Biochemist: The target is an AsnC family transcriptional regulator from Paracoccaceae: MTTCVYIQLRCKPGTTYKVAEEIALREIHSELYSTSGEYDLLMKLYIPGDADVGKYINENLLSIPGIERSLTTITFKAF

The starting antibody Fv, numbered sequentially along each chain, is: VH: EVQLQQSGADLVKPGASVKLSCTASGFSSTNHNLHWVKQRPEQGLEWIGRILLFASVAKYDPKFQGKATITTDTSSNTAYLQLSSLTSEDTAVYYCASRFHYEPHYFSYWGQGTSVTVSS VL: DIQMTQSPASLSASVGETVTITCRASGNIYGSLAWYQQKQGKSPQLLVYSASNLADGVPSRFSGSGSGTQYSLKINSLQPEDFGSYYCQHRLYYPYTFGGGTKLEIK

Predicted structure:
Amino acid sequence: MTTCVYIQLRCKPGTTYKVAEEIALREIHSELYSTSGEYDLLMKLYIPGDADVGKYINENLLSIPGIERSLTTITFKAF
Amino acid sequence: EVQLQQSGADLVKPGASVKLSCTASGFSSTNHNLHWVKQRPEQGLEWIGRILLFASVAKYDPKFQGKATITTDTSSNTAYLQLSSLTSEDTAVYYCASRFHYEPHYFSYWGQGTSVTVSS
Amino acid sequence: DIQMTQSPASLSASVGETVTITCRASGNIYGSLAWYQQKQGKSPQLLVYSASNLADGVPSRFSGSGSGTQYSLKINSLQPEDFGSYYCQHRLYYPYTFGGGTKLEIK
Repeated sequence: MTTCVYIQLRCKPGTTYKVAEEIALREIHSELYSTSGEYDLLMKLYIPGDADVGKYINENLLSIPGIERSLTTITFKAF
Repeated sequence: EVQLQQSGADLVKPGASVKLSCTASGFSSTNHNLHWVKQRPEQGLEWIGRILLFASVAKYDPKFQGKATITTDTSSNTAYLQLSSLTSEDTAVYYCASRFHYEPHYFSYWGQGTSVTVSS
Repeated sequence: DIQMTQSPASLSASVGETVTITCRASGNIYGSLAWYQQKQGKSPQLLVYSASNLADGVPSRFSGSGSGTQYSLKINSLQPEDFGSYYCQHRLYYPYTFGGGTKLEIK
């Protein structure tokens, strides 16, 4: 069973598209959008069912240069 | 429907190089990678590397550094695999592969394979 | 880099038997594992993703299981069309290495 997670990323000025390219290269995302407001990217991803969500994100996402903040939203039920 | 169409079989001499192609069609508007996989009968499947089509950024298994060069033509959704300094060890079928774009993040789509034969 | 050790390398079985193929990862891959089937002369086809989810159109006699470093593919009640080669692959981070493969032959 996989866990659906949404992550908003705030990127260092000038690095948003480079961050988005690295996410795409790693293929960890299901959907990825640039956004307006406090955050620069909105990402949807599925995490393997036996993985620690926080550890998975740290190892696969937050090591990417240019990410200043992240906000992770774990989902429970789709309607 | 997603399709990966590969170039035709090639017979090449030792020491030469060869350039294989893989053209993607039917993908949604998401960014995607094309992956290259080598298959010799004795060794099974070996992941060579991948390229992100729109950024032309490639990554490789260290075993293929210097042997393989992956490039792209972004206007045609085509990735290329160039193999240099060919030896008999390069005789194989080469596949391109791609993930399904939403739920499964594994190789759901495979090209038909391109046979490369290196002979004197 | 994560190495995948797949066993057995070959397996002979009769139609109707149940077989199990295993893969062991050199480090935790958190269920980021796929199984592929390849029939002679054909491209590989995805059977199982994320360790235990069947790809579309795959018969329910196939099942994947495992966690951490230990994973298995089980085929219940073998059919003639199930003979061929099977490969595991991890997708945690590159290089996305394959297991050595298992050739499943008719006894």

Structural biologist: All structures and binding effects here are predicted, not measured in experiments.

Biochemist: What does VH N33V/R50K/Y102H do?

Structural biologist: The starting design has no reliable placement on the target, so the old residues have no contacts to describe. The modelled interface improves greatly, and this mutant becomes the baseline. VH V33 rests against target L25 and E27, VH K50 lies along L25 and hydrogen-bonds to its backbone, and VH H102 grazes target S30 and Y46. Covering the hydrophobic L25 probably helps, though no single edit can take the credit.

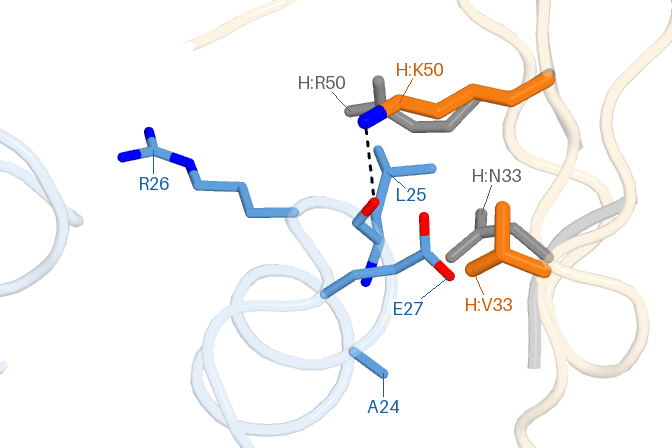
VH N33V/R50K beside target A24, L25, R26 and E27, with old side chains gray, new ones orange and target residues blue. The close-ups each come from a single predicted structure, whose polar contacts are dashed; the discussion ignores those that don't recur across predictions.

Biochemist: And VH S56G on that baseline?

Structural biologist: The serine makes no lasting contact with the target. Predicted binding is essentially unchanged, so the edit is left out. Glycine makes none either, and a hydrogen bond from the VL G31 backbone to target D50 disappears at little apparent cost.

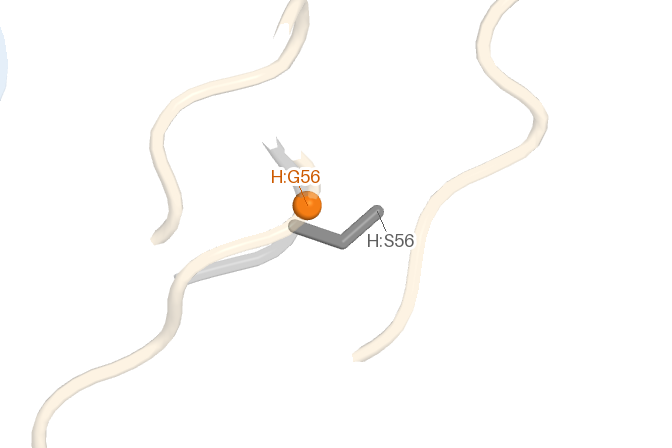
VH S56G, with no target residue near enough to draw.

Biochemist: What about VH L52F?

Structural biologist: The leucine sits against E21 and A24 on a target helix. This mutant scores below the baseline. Phenylalanine keeps both contacts and adds target L25, but VH R99 loses its hydrogen bond to target H29. The larger ring may nudge the rest of the interface out of place.

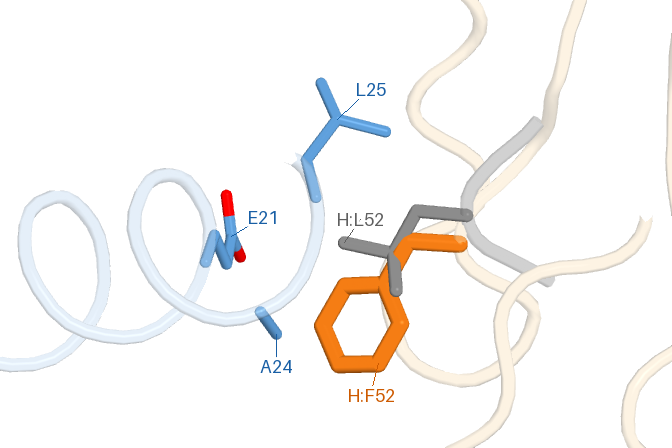
VH L52F beside target E21, A24 and L25.

Biochemist: How does VH K50R/H101E/H105L fare?

Structural biologist: VH K50 holds target L25, VH H101 brushes target H29 and S30, and VH H105 touches target I28 and hydrogen-bonds to the E27 backbone. The modelled interface deteriorates. Arginine keeps the lysine's contacts, glutamate finds no stable partner, and leucine meets E27 without the hydrogen bond, while VL Y30 gains target P48. Losing that bond or adding negative charge near an acidic patch could be responsible.

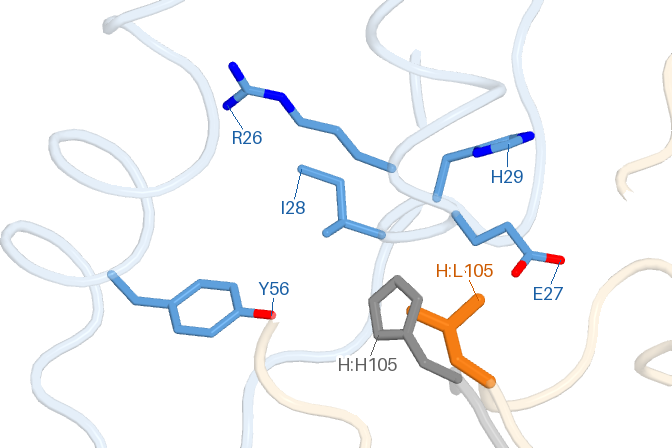
VH H105L with target R26, E27, I28, H29 and Y56.

Biochemist: What happens with VH L52N?

Structural biologist: This again replaces the leucine lying on target E21 and A24, and predicted binding is reduced. Asparagine hydrogen-bonds to the E21 backbone, and VH F54 also reaches E21, but these apparently cannot replace the leucine's nonpolar packing.

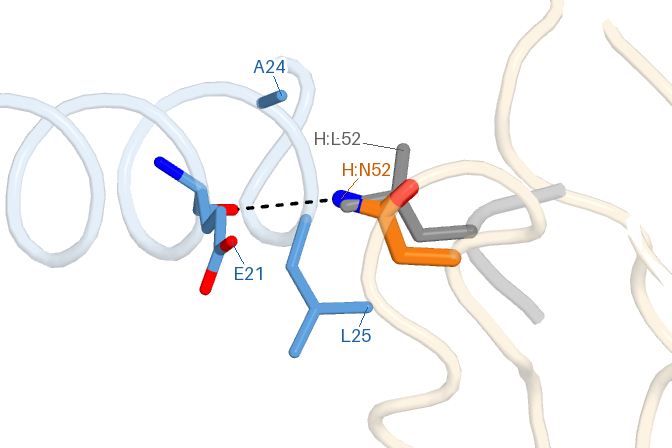
VH L52N near target E21, A24 and L25.

Biochemist: And VH L52K?

Structural biologist: From the same leucine contacts, target E21 and A24, the modelled interface deteriorates sharply. The binder can no longer be placed with confidence, although lysine might have paired with E21. Together, these substitutions suggest that the site prefers a medium-sized hydrophobic side chain.

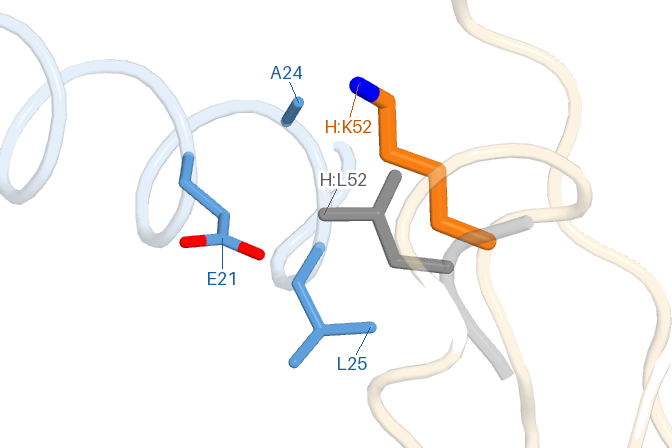
VH L52K with target E21, A24 and L25.

Biochemist: What does VH V33L do?

Structural biologist: Valine, in CDR-H1, touches target L25 and E27. The mutant scores below the baseline. Leucine keeps both partners, but VH P104 now meets target H29 and S30, and VL G31 loses its bond to target D50. The extra bulk seems to shift how the Fv sits.

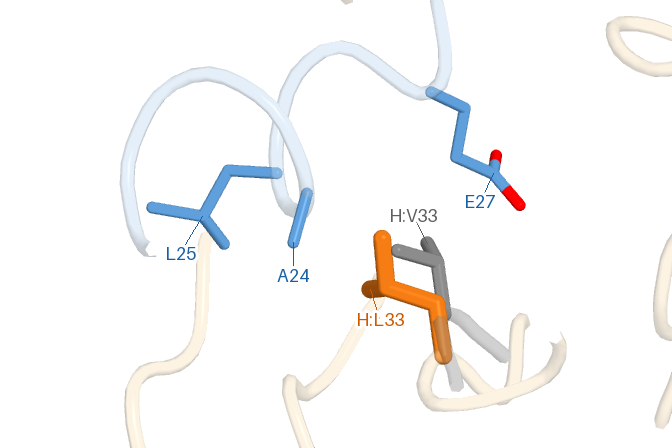
VH V33L beside target A24, L25 and E27.

Biochemist: How about VH K50W with VL G31K?

Structural biologist: VH K50 bonds to the target L25 backbone, and the VL G31 backbone bonds to target D50. Predicted binding is reduced. Tryptophan still covers L25 but drops the hydrogen bond, and VH V57 loses L25. Those losses may outweigh the gains: a salt bridge from VL K31 to target D50, VH H35 against target E27, and a bond from VL Y96 to the target R26 backbone.

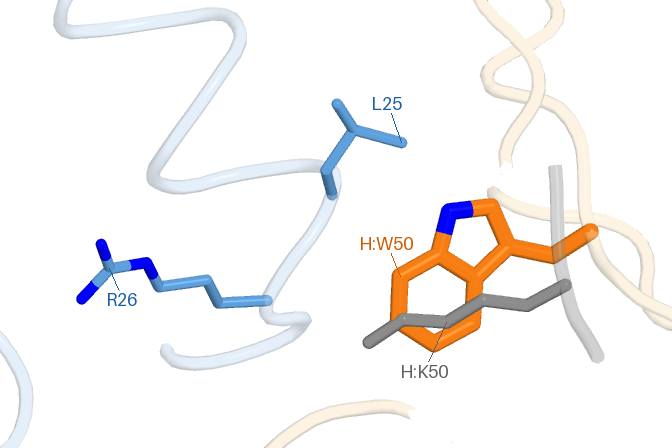
VH K50W beside target L25 and R26.

Biochemist: And VH K50R/H105L, leaving VH H101 alone?

Structural biologist: The lysine and histidine bond to the target backbone at L25 and E27, respectively. The modelled interface deteriorates here too, so the earlier glutamate is not needed for a loss. Arginine keeps its bond, leucine only touches E27, VH V33 and V57 both lose L25, and VL G31 releases target D50. Either edit could be loosening the fit.

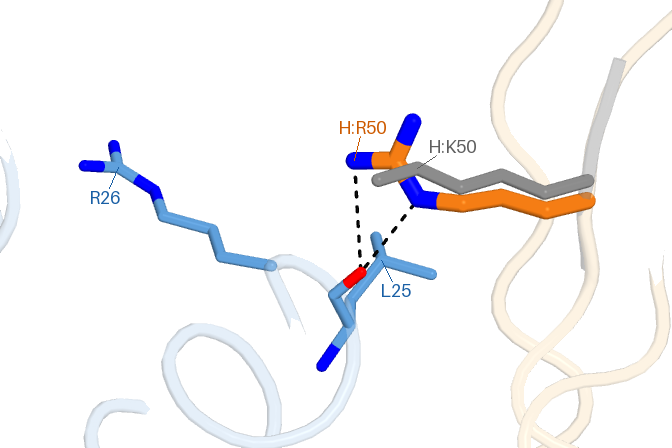
VH K50R next to target L25 and R26.

Biochemist: What comes of VH V33Y/H101E with VL S52I?

Structural biologist: VH V33 lies against target L25 and E27, VH H101 skims target H29 and S30, and VL S52 has no consistent partner. This mutant scores far below the baseline and has no dependable pose. Given the result with leucine, tyrosine may overcrowd VH position 33, but there are no contacts to confirm that.

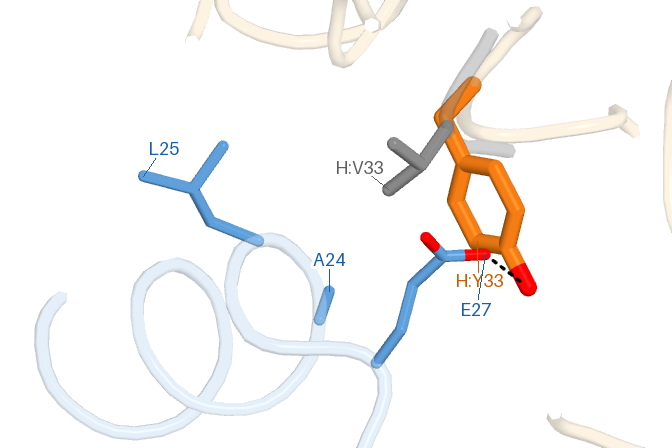
VH V33Y with target A24, L25 and E27.

Biochemist: What about VH N31W with VL Y30N?

Structural biologist: VH N31 only just reaches target A24, while VL Y30 rests on target A51. Predicted binding is improved, and both edits enter the baseline. Tryptophan spreads over target A20, E21 and A24, whereas the new asparagine merely brushes target P48, D50 and A51. VL S67 gains contact with D50 as VL G31 loses its bond there. Broader coverage of the helix is the likelier benefit.

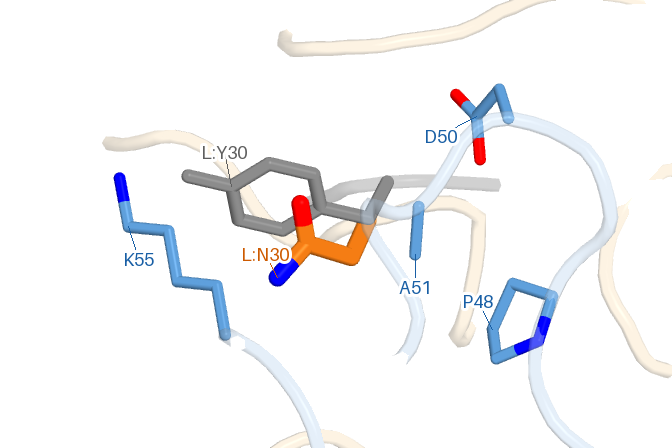
VL Y30N near target P48, D50, A51 and K55.

Biochemist: How does VH V33T/V57I compare?

Structural biologist: Both valines touch target L25, and VH V33 also touches target E27. The mutant scores below the new baseline. Isoleucine keeps L25, while threonine keeps E27 but trades L25 for a hydrogen bond to the target A24 backbone. That may be a poor exchange, although the two edits are not separated.

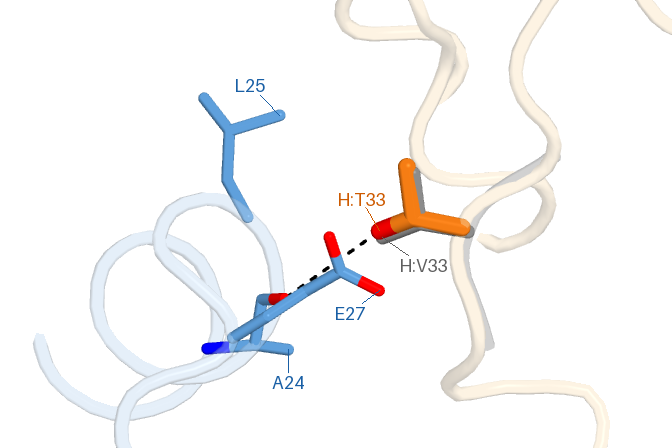
VH V33T beside target A24, L25 and E27.

Biochemist: And VL R91E?

Structural biologist: This CDR-L3 arginine forms a salt bridge with target E27. With the charge reversed, the modelled interface deteriorates. Glutamate holds no contact, VH R99 loses its bond to the target H29 backbone, and VH E103 replaces VH P104 against target Y46. E27 most likely needs its positive partner.

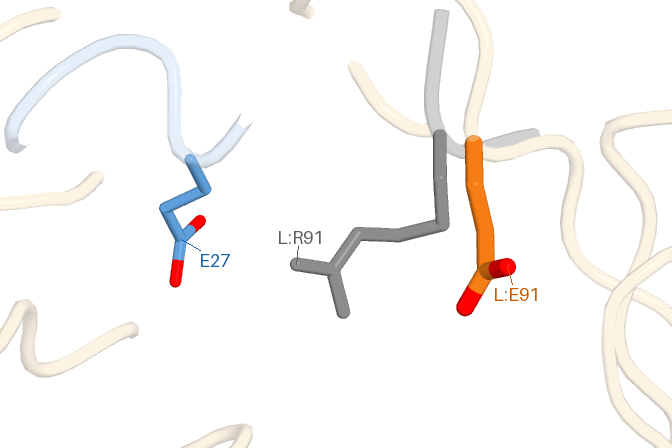
VL R91E with target E27.

Biochemist: What does the reversal VL N30Y do?

Structural biologist: The asparagine lightly touches target P48, D50 and A51. Predicted binding is about the same, so the baseline keeps it. Tyrosine settles against P48 and A51 to no clear advantage, which points to VH N31W as the source of the earlier gain.

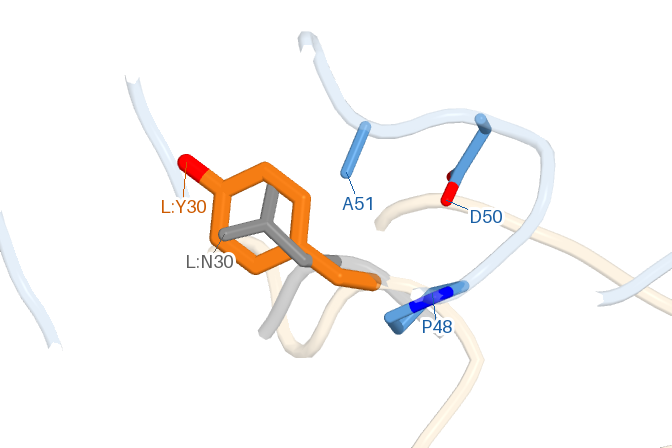
VL N30Y near target P48, D50 and A51.

Biochemist: How about VL S52Y?

Structural biologist: In this baseline the CDR-L2 serine grazes target M1. The mutant scores about level with it and is not kept. Tyrosine skims target M1 and D50, and the VL G31 bond to D50 returns. These contacts are probably too peripheral to matter.

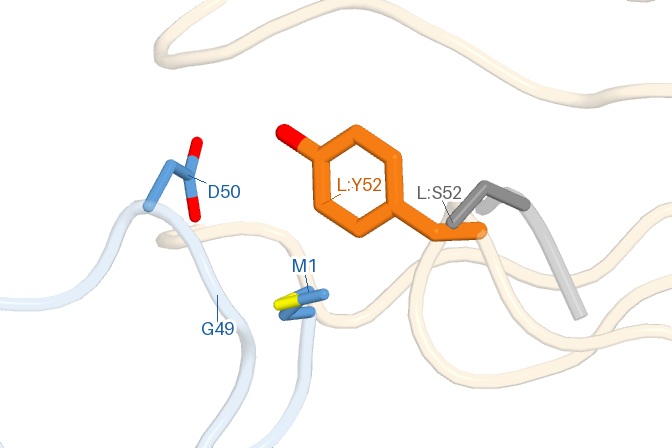
VL S52Y near target M1, G49 and D50.

Biochemist: And VL S32W?

Structural biologist: This CDR-L1 serine hardly reaches target P48. The modelled interface improves, and the edit joins the baseline. Tryptophan lies against target I47, P48 and Y56, so its broad ring plausibly covers a hydrophobic patch that serine is too small to use.

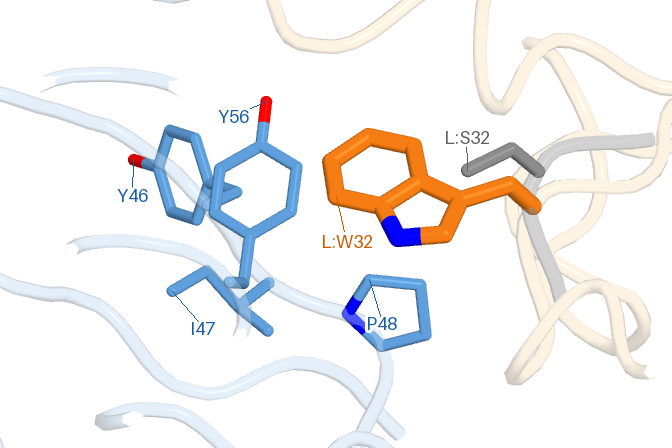
VL S32W beside target Y46, I47, P48 and Y56.

Biochemist: What happens with VH V57L and VL Y93A?

Structural biologist: VH V57 touches target L25, and VL Y93 has no persistent contact. Predicted binding is essentially unchanged, and the baseline stands. Leucine still meets L25 and alanine stays out of contact, so the useful packing presumably survives.

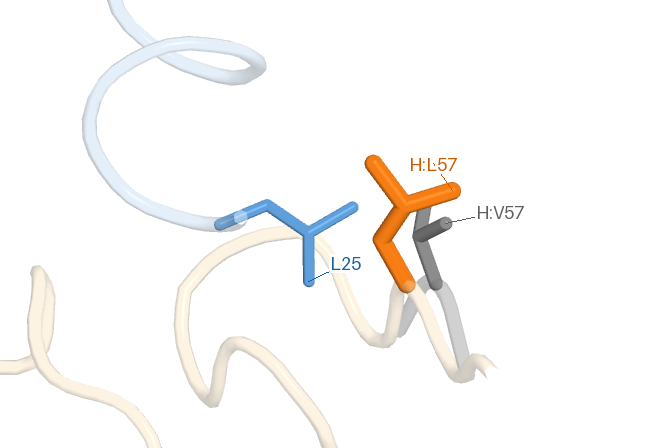
VH V57L next to target L25.

Biochemist: Which design is best overall?

Structural biologist: The one carrying VH N31W/N33V/R50K/Y102H and VL Y30N/S32W, whose predicted interface is confident and scores far above the start: VH: EVQLQQSGADLVKPGASVKLSCTASGFSSTWHVLHWVKQRPEQGLEWIGKILLFASVAKYDPKFQGKATITTDTSSNTAYLQLSSLTSEDTAVYYCASRFHHEPHYFSYWGQGTSVTVSS VL: DIQMTQSPASLSASVGETVTITCRASGNINGWLAWYQQKQGKSPQLLVYSASNLADGVPSRFSGSGSGTQYSLKINSLQPEDFGSYYCQHRLYYPYTFGGGTKLEIK

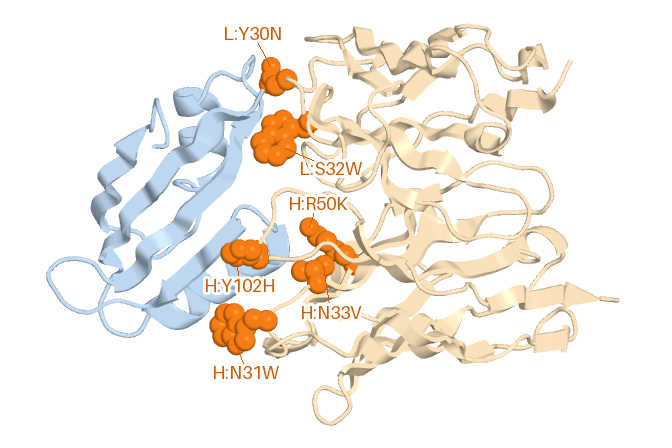
The final complex, with the target pale blue, the binder pale orange and side chains that differ from the start as orange spheres.

Biochemist: So what does this target want from a binder?

Structural biologist: The predictions favor nonpolar cover for the target helix from A20 to L25: tryptophan at VH 31, compact valine at VH 33, leucine at VH 52 and an aliphatic residue at VH 57. VH F54, A55 and K59 add packing, and VH K50 bonds to the target L25 backbone.

They also favor positive charges and hydrogen-bond donors around target E27, which forms salt bridges with VH R99 and VL R91 and a hydrogen bond with VH H35. A large aromatic at VL 32 covers target I47, P48 and Y56.

They argue against aromatic, polar or charged replacements at VH 52, extra bulk at VH 33 and an acid at VL 91. VH K50 and H105 look worth keeping, though that evidence comes from combined edits. An added hydrogen bond or salt bridge does not rescue predicted binding in the mutants that give up packing on the helix.